# Designing a minibinder for a CheW-like domain

The target was a CheW-like domain-containing protein from unclassified Eubacteriales.

Target sequence: MKNEKNLNSNDIKQYIIFDLEEEEYAISIEEIESINRIQSITRVPKSPYYINGVINVRGDIIPVMSLRKKLDFYEDVFTNSTRIIIIKKQDASIAIIVDKVKEVIGLDSKNIESFQETNSKMGADFIKGVGKINNRIVTIINIGKLIENIEDELCNVMR

Starting binder: NRKRRSRRRKYALYYLVFGGVYEAYKRKKRGEEVEDDEVSEDVFEILDYLKENYPDFEDFLNQ

Modelled complex:
């Protein structure tokens, strides 16, 4: 329980790699509660365009967000490979839809290059950067930032 | 008990999803006529469930 700091230690975090369209993305596994097959989603009218609806997981009502729509990709297409990644951050859970879950890989923070926000797709400030895994380049999603953006948006509207 | 202070994120997410239909829900609960052919009974049942399990959620919606 000590607060001893390793001044020279490297942090290796585990990431789940998944597909959206023809590109690879990554999310830190530390924030992932579970990965499920697609299930019936209850649509909610008048929600933001990137919200597919909600699902009920053991009594927890969890909003389902389409990362594809948030990143301005084309239409959502659900297949047998589609997965729902349930992410828990403190008191909140949110589910995201991905085209396919591929693998879990450890990635040192030194192999993550900061992504210049002005060069990202419009509105994609939740992209942390890119990670290099051998000869692959994956886009790292900052889930905490994604949730913060939602909270900030609602605070401005709810005033 | 102290752990429940930080429900801000959960309620923000619920408002994001349900905020646009909550007025129709309240009108239906009072027996009023509303244009709600886009809102399924499943959504209203979920809102009933949320009010039961998070009674302070309605206060958050009214801010």
């Amino acid at each position: 329980m000590k607060n001893e700091k390793n001044l020279n230690s490297n942090d290796i975090k585990q990431y789940i790699i998944f597909d959206l369209e023809e590109e690879e993305y990554a999310i830190s596994i530390e924030e992932i509660e579970s990965i499920n097959r697609i299930q019936s989603i209850t649509r909610v009218p008048k929600s933001p365009y990137y919200i597919n609806g909600v699902i009920n997981v053991r009594g927890d009502i969890i909003p389902v967000m389409s990362l594809r729509k948030k990143l301005d990709f084309y239409e959502d297409v659900f297949t047998n490979s589609t997965r729902i990644i349930i992410i828990k951050k403190q008191d909140a859970s949110i589910a995201i839809i991905v085209d396919k879950v591929k693998e879990v890989i450890g990635l040192d923070s030194k192999n993550i290059e900061s992504f210049q926000e002005t060069n990202s797709k419009m509105g994609a400030d939740f992209i942390k950067g890119v990670g290099k895994i051998n000869n692959r380049i994956v886009t790292i999603i900052n889930i905490g930032k994604l949730i913060e953006n939602i909270e900030d948006e609602l605070c401005n509207v709810m005033r | 008990n102290r752990k429940r202070r930080s429900r801000r994120r959960k309620y923000a997410l619920y408002y994001l999803v349900f905020g646009g239909v909550y007025e129709a829900y309240k009108r239906k609960k009072r027996g009023e006529e509303v244009e709600d052919d886009e809102v399924s009974e499943d959504v209203f049942e979920i809102l009933d469930y949320l009010k039961e399990n998070y009674p302070d959620f309605e206060d958050f919606l009214n801010q």

All structures and binding effects described here were computed, not measured.

## Round 1: L16M+L61A

Binder Leu16 rested against target Pro48, Ile51 and Ile150, while binder Leu61 had no lasting contact. Against the starting design, the first lead, predicted binding was much weaker. Met16 traded target Ile51 for Glu153 and Leu154, and binder Tyr14 let go of target Ile61. A poorer fit or a destabilized binder fold could have been responsible.

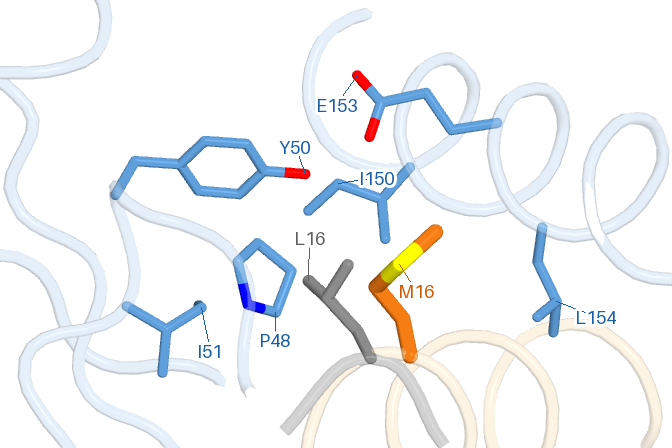
L16M near target Pro48, Ile51 and Ile150, with the old side chain gray, the new one orange and target residues blue. These views use one predicted model apiece and draw its polar contacts as dashes; the text goes by what most predictions agree on, which may be fewer bonds.

## Round 2: Y14D+F18L

Binder Tyr14 lay against target Ile61 and hydrogen-bonded to its backbone; Phe18 covered target Val44 and Val54. Estimated affinity fell far below the current lead's. No reliable complex emerged, plausibly because both substitutions removed rings from a hydrophobic surface.

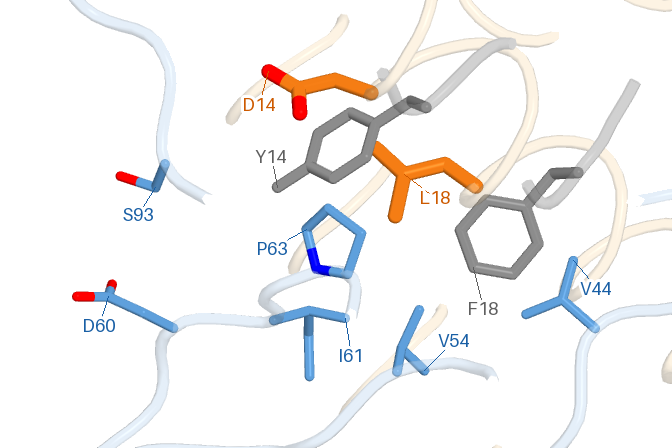
Y14D+F18L with target Val44, Val54 and Ile61.

## Round 3: K10D+L50K

Binder Lys10 formed a salt bridge with target Asp60 and touched Asp91 and Ala92; Leu50 met target Ile61. On this prediction, the pair would weaken binding greatly. The binder's placement became uncertain. Asp10 may have repelled the target's aspartates, and Lys50 put charge at a nonpolar contact.

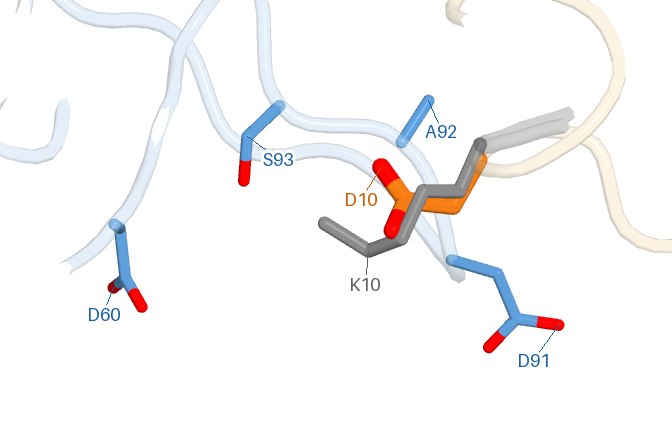
K10D with target Asp60, Asp91 and Ala92.

## Round 4: R7E+V17H+V39A

Binder Arg7 made a backbone hydrogen bond to target Asp91, Val17 nestled among target Val44, Ile51 and Pro63, and Val39 grazed target Pro45. The variant compared very poorly with the current lead in predicted binding. Its position could not be established. A bulky, polar histidine in the hydrophobic cluster was one suspect.

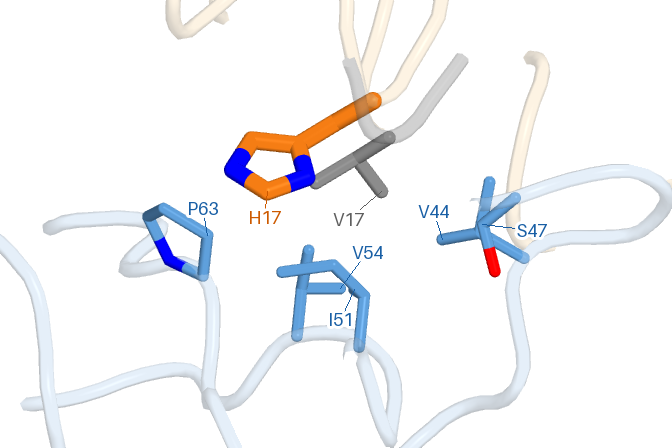
V17H with target Val44, Ile51 and Pro63.

## Round 5: R7K+V17M+V43F

Binder Arg7 and Val17 were varied again, along with Val43, which contacted target Val44. Modelled binding was sharply reduced, again without a trustworthy complex. Since R7K was conservative, crowding by the larger side chains at 17 or 43 seemed likelier.

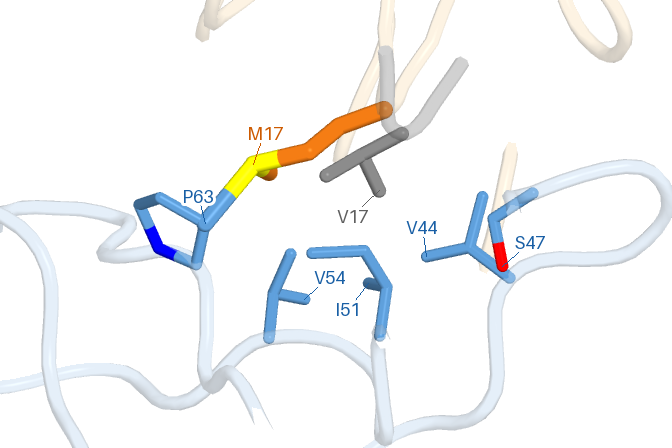
V17M with target Val44, Ile51 and Pro63.

## Round 6: R9M+F60M

Binder Arg9 touched target Ala92 and Ile147 and paired with Glu151; binder Phe60 had no persistent contact. Predicted binding was equivalent to the current lead's, and neither substitution was kept. Met9 lost the salt bridge but touched the same residues plus target Lys89, suggesting that a long side chain mattered more than charge.

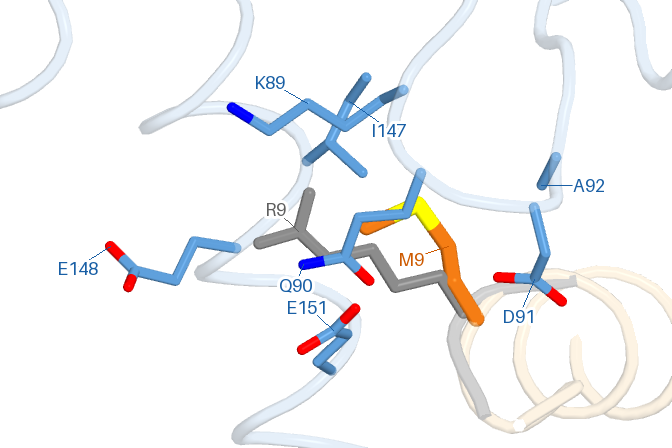
R9M with target Lys89, Ala92, Ile147 and Glu151.

## Round 7: A12L+N53K

Binder Ala12 only brushed target Glu151 and Leu154, and Asn53 made no regular contact. The variant's estimated affinity was higher, and it became the current lead. Leu12 settled against target Glu151, Leu154 and Cys155, apparently filling space that alanine left empty. Lys53 hydrogen-bonded to the backbone of target Gly59, so either substitution could have helped.

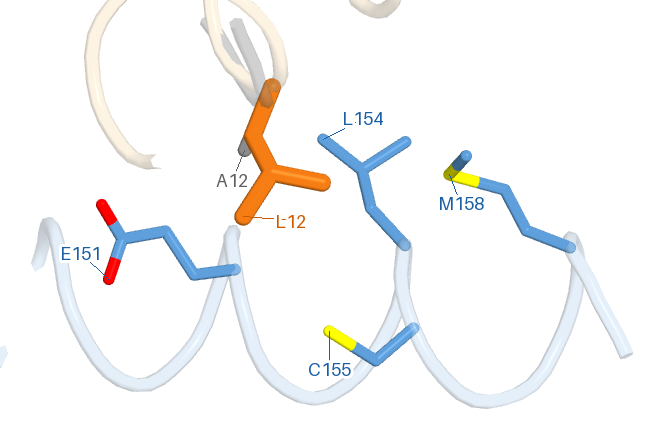
A12L with target Glu151, Leu154 and Cys155.

## Round 8: S6A+S40T

Binder Ser6 skimmed target Asp91, while Ser40 had no consistent partner. The prediction was for essentially no change in binding, so the current lead stayed. Ala6 and Thr40 remained just as peripheral.

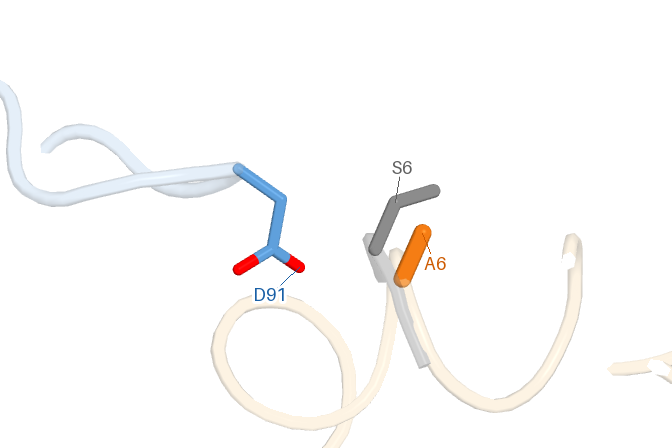
S6A beside target Asp91.

## Round 9: V43I+I46V+F60R

Binder Val43 touched target Val44, Ile46 spanned target Thr42 and Ile61, and Phe60 now reached target Met158. Computed binding came out far worse than the current lead's. Ile43 kept its contact, but the shorter Val46 lost Thr42 and Arg60 lost Met158. Reduced nonpolar coverage was a plausible cause.

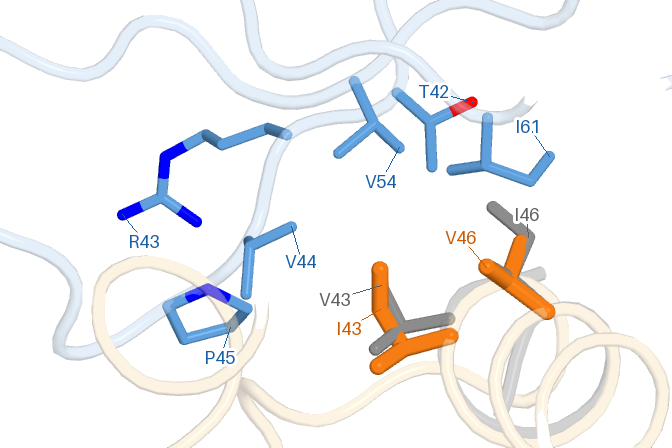
V43I+I46V with target Thr42, Val44 and Ile61.

## Round 10: R5P+L50I

Binder Arg5 had no stable contact, and Leu50 leaned on target Ile61. Modelled binding was about unchanged, and the pair was set aside. Pro5 stayed off the interface, while Ile50 preserved the contact with a similarly sized hydrophobic group.

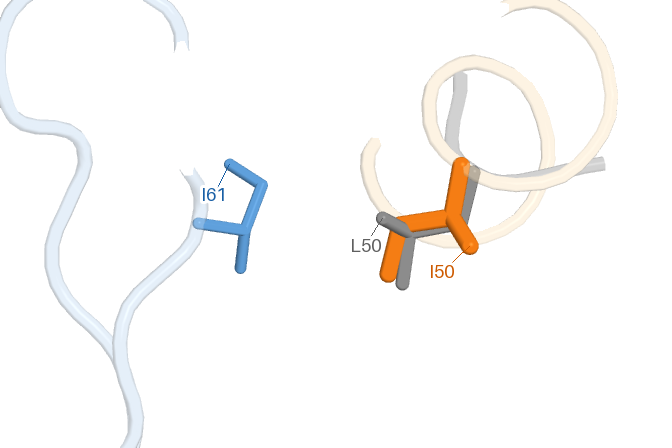
L50I beside target Ile61.

## Round 11: V21W+Y49N

Binder Val21 touched target Val44, Pro45 and Lys46. Tyr49 lay on target Gly59 and Ile61, hydrogen-bonding to the Gly59 backbone. Against the current lead, predicted binding was weaker. Trp21 retained only Pro45, and Asn49 disengaged. Tryptophan may have been too large for its site, and asparagine too short.

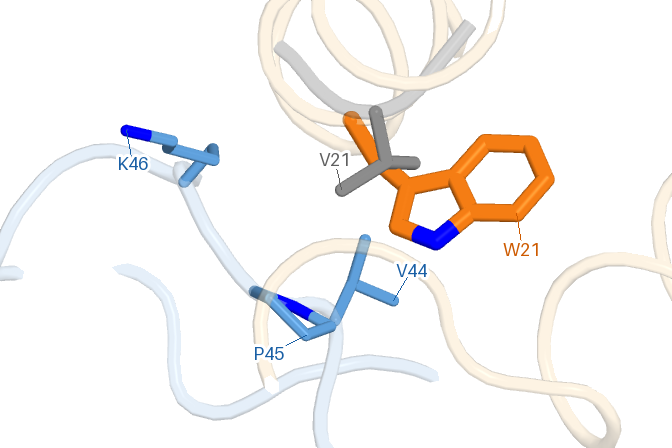
V21W with target Val44, Pro45 and Lys46.

## Round 12: E38D+K53Q

Binder Glu38 lightly touched target Pro45, and Lys53 bonded to the target Gly59 backbone. Estimated affinity was close to that of the current lead, which was retained. Asp38 sat more firmly against Pro45, while Gln53 gave up the hydrogen bond. Unless these effects cancelled, Leu12 was probably the larger contributor in round 7.

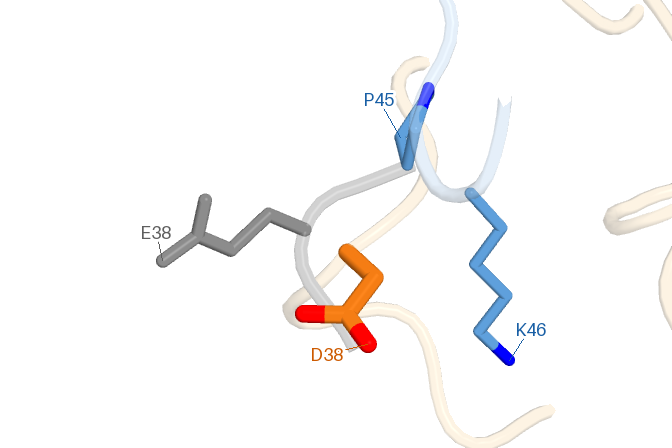
E38D with target Pro45 and Lys46.

## Round 13: R7I+Y15L+G20L

Binder Arg7 now only grazed target Asp91, Tyr15 covered target Leu154 and Met158, and Gly20 just reached target Lys46. These substitutions were predicted to weaken binding severely. No dependable arrangement was found. Leucine may have been too bulky at 20 or an inadequate replacement for the ring at 15.

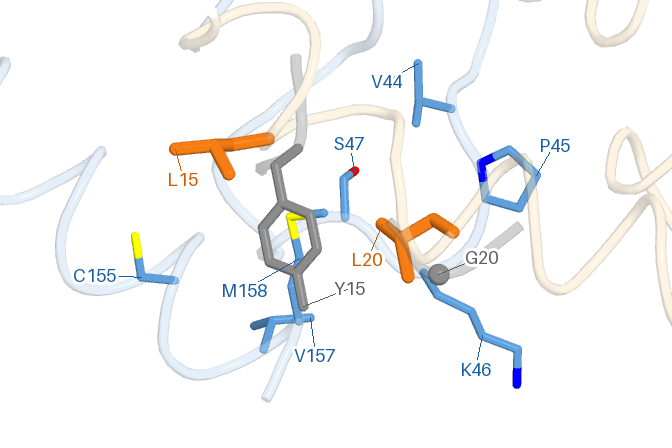
G20L+Y15L with target Lys46, Ser47 and Met158.

## Round 14: K10R+Y14R

Binder Lys10 paired with target Asp60, next to where Tyr14 held target Ile61. The modelled comparison went heavily against the variant, and its binding mode was unresolved. Because K10R preserved the charge, losing the tyrosine seemed the likelier cause.

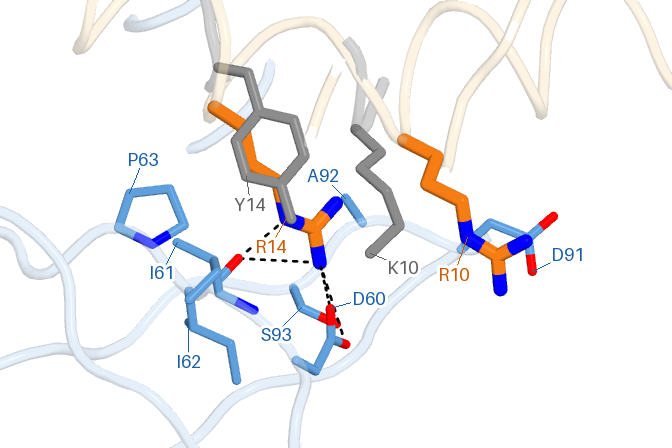
Y14R+K10R with target Asp60, Ile61 and Asp91.

## Round 15: K10F+D37E+L50V

Binder Lys10 engaged target Asp60, Asp91 and Ala92, Asp37 had no lasting partner, and Leu50 touched target Ile61. Predicted binding was reduced. Val50 kept its contact and Glu37 made none, but Phe10 retained only Ala92. Binder Arg8 and Arg9 also lost backbone bonds to Asp91. Lys53 picked up the Asp60 salt bridge, apparently without making up the loss.

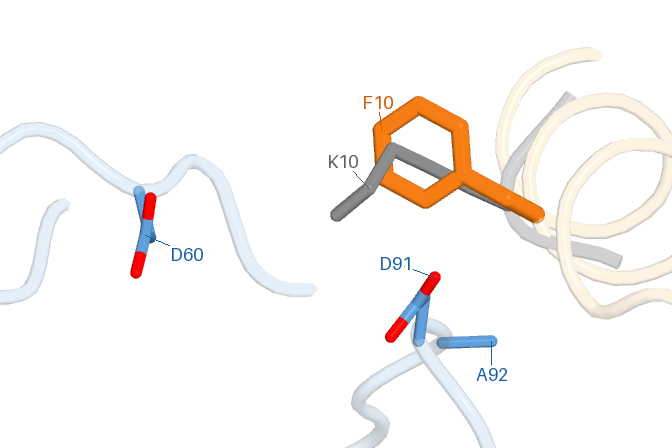
K10F with target Asp60, Asp91 and Ala92.

## Round 16: E38D+Y54K

Binder Glu38 and Tyr54 made glancing contacts with target Pro45 and Asp60, respectively. Relative to the current lead, computed binding was weaker. Asp38 met Pro45, Lys54 had no regular contact, and binder Arg8 and Arg9 again lost their bonds to target Asp91. Since E38D was tolerated in round 12, suspicion fell on Y54K, though its own contacts explained little.

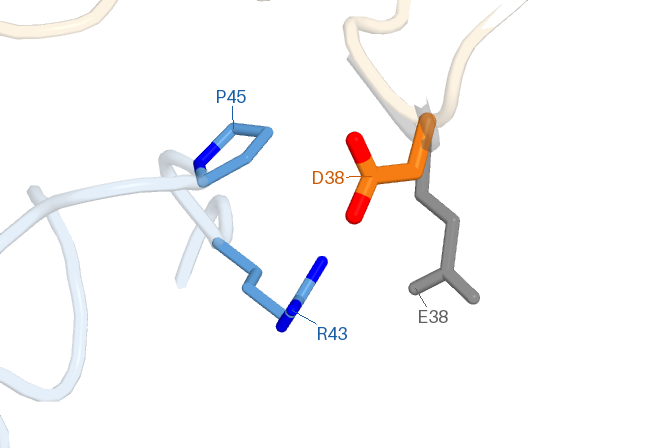
E38D with target Arg43 and Pro45.

## Round 17: D42E+L50I+K51F

Binder Asp42 scarcely reached target Thr42, Leu50 touched target Ile61, and Lys51 had no sustained contact. Estimated affinity was higher, and the variant became the current lead. The longer Glu42 lay against Thr42 and hydrogen-bonded to it, the most visible explanation. Ile50 kept its contact and Phe51 made none, although an indirect contribution remained possible.

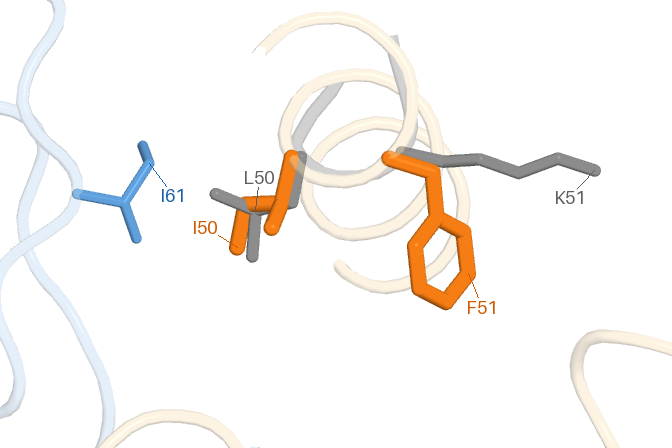
L50I+K51F near target Ile61.

## Round 18: R7H+Y14N

Binder Arg7 brushed target Asp91, and Tyr14 held target Ile61. On this prediction, binding would be far weaker. His7 remained marginal, while Asn14 lost Ile61 and only grazed target Pro63. Binder Lys10 also lost its salt bridge to target Asp60, suggesting that the tyrosine helped position its neighbors.

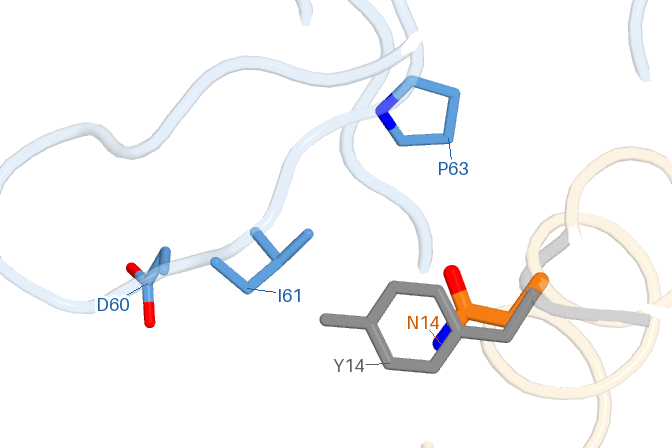
Y14N with target Asp60, Ile61 and Pro63.

## The final design

The best design came from round 17 and carried A12L+D42E+L50I+K51F+N53K. It had a confidently modelled interface and was predicted to bind far better than the starting design.

Final binder: NRKRRSRRRKYLLYYLVFGGVYEAYKRKKRGEEVEDDEVSEEVFEILDYIFEKYPDFEDFLNQ

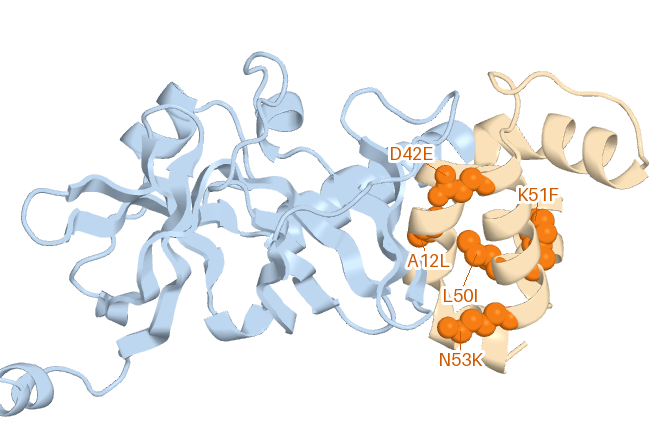
The final complex, with the target pale blue, the binder pale orange and side chains changed from the start as orange spheres.

## What the target wants

The predictions favored close hydrophobic coverage by the binder's first two helices, though substitutions came in groups and individual roles remained inferences. Target Val44, Val54, Ile61 and Pro63 were best served by aromatic Tyr14 and Phe18, compact Val17, Val21 and Val43, Ile46, and leucine or isoleucine at 50. Along the target helix spanning Ile150 to Met158, the preferred binder residues were Leu12, Tyr15 and Leu16.

At the edges, the models favored binder Lys10 beside target Asp60, backbone bonds to target Asp91, Tyr49 at target Gly59, and Glu42 reaching target Thr42. Binder position 9 accepted arginine or methionine, and positions 5, 6, 40 and 53 tolerated the changes tried.

The predictions argued against replacing binder Tyr14 with aspartate, asparagine or arginine, adding bulk at 17, 20 or 21, and shortening 46 or 49. They also disfavored lysine at 50 or 54 and an acid at 10, facing the target's aspartates.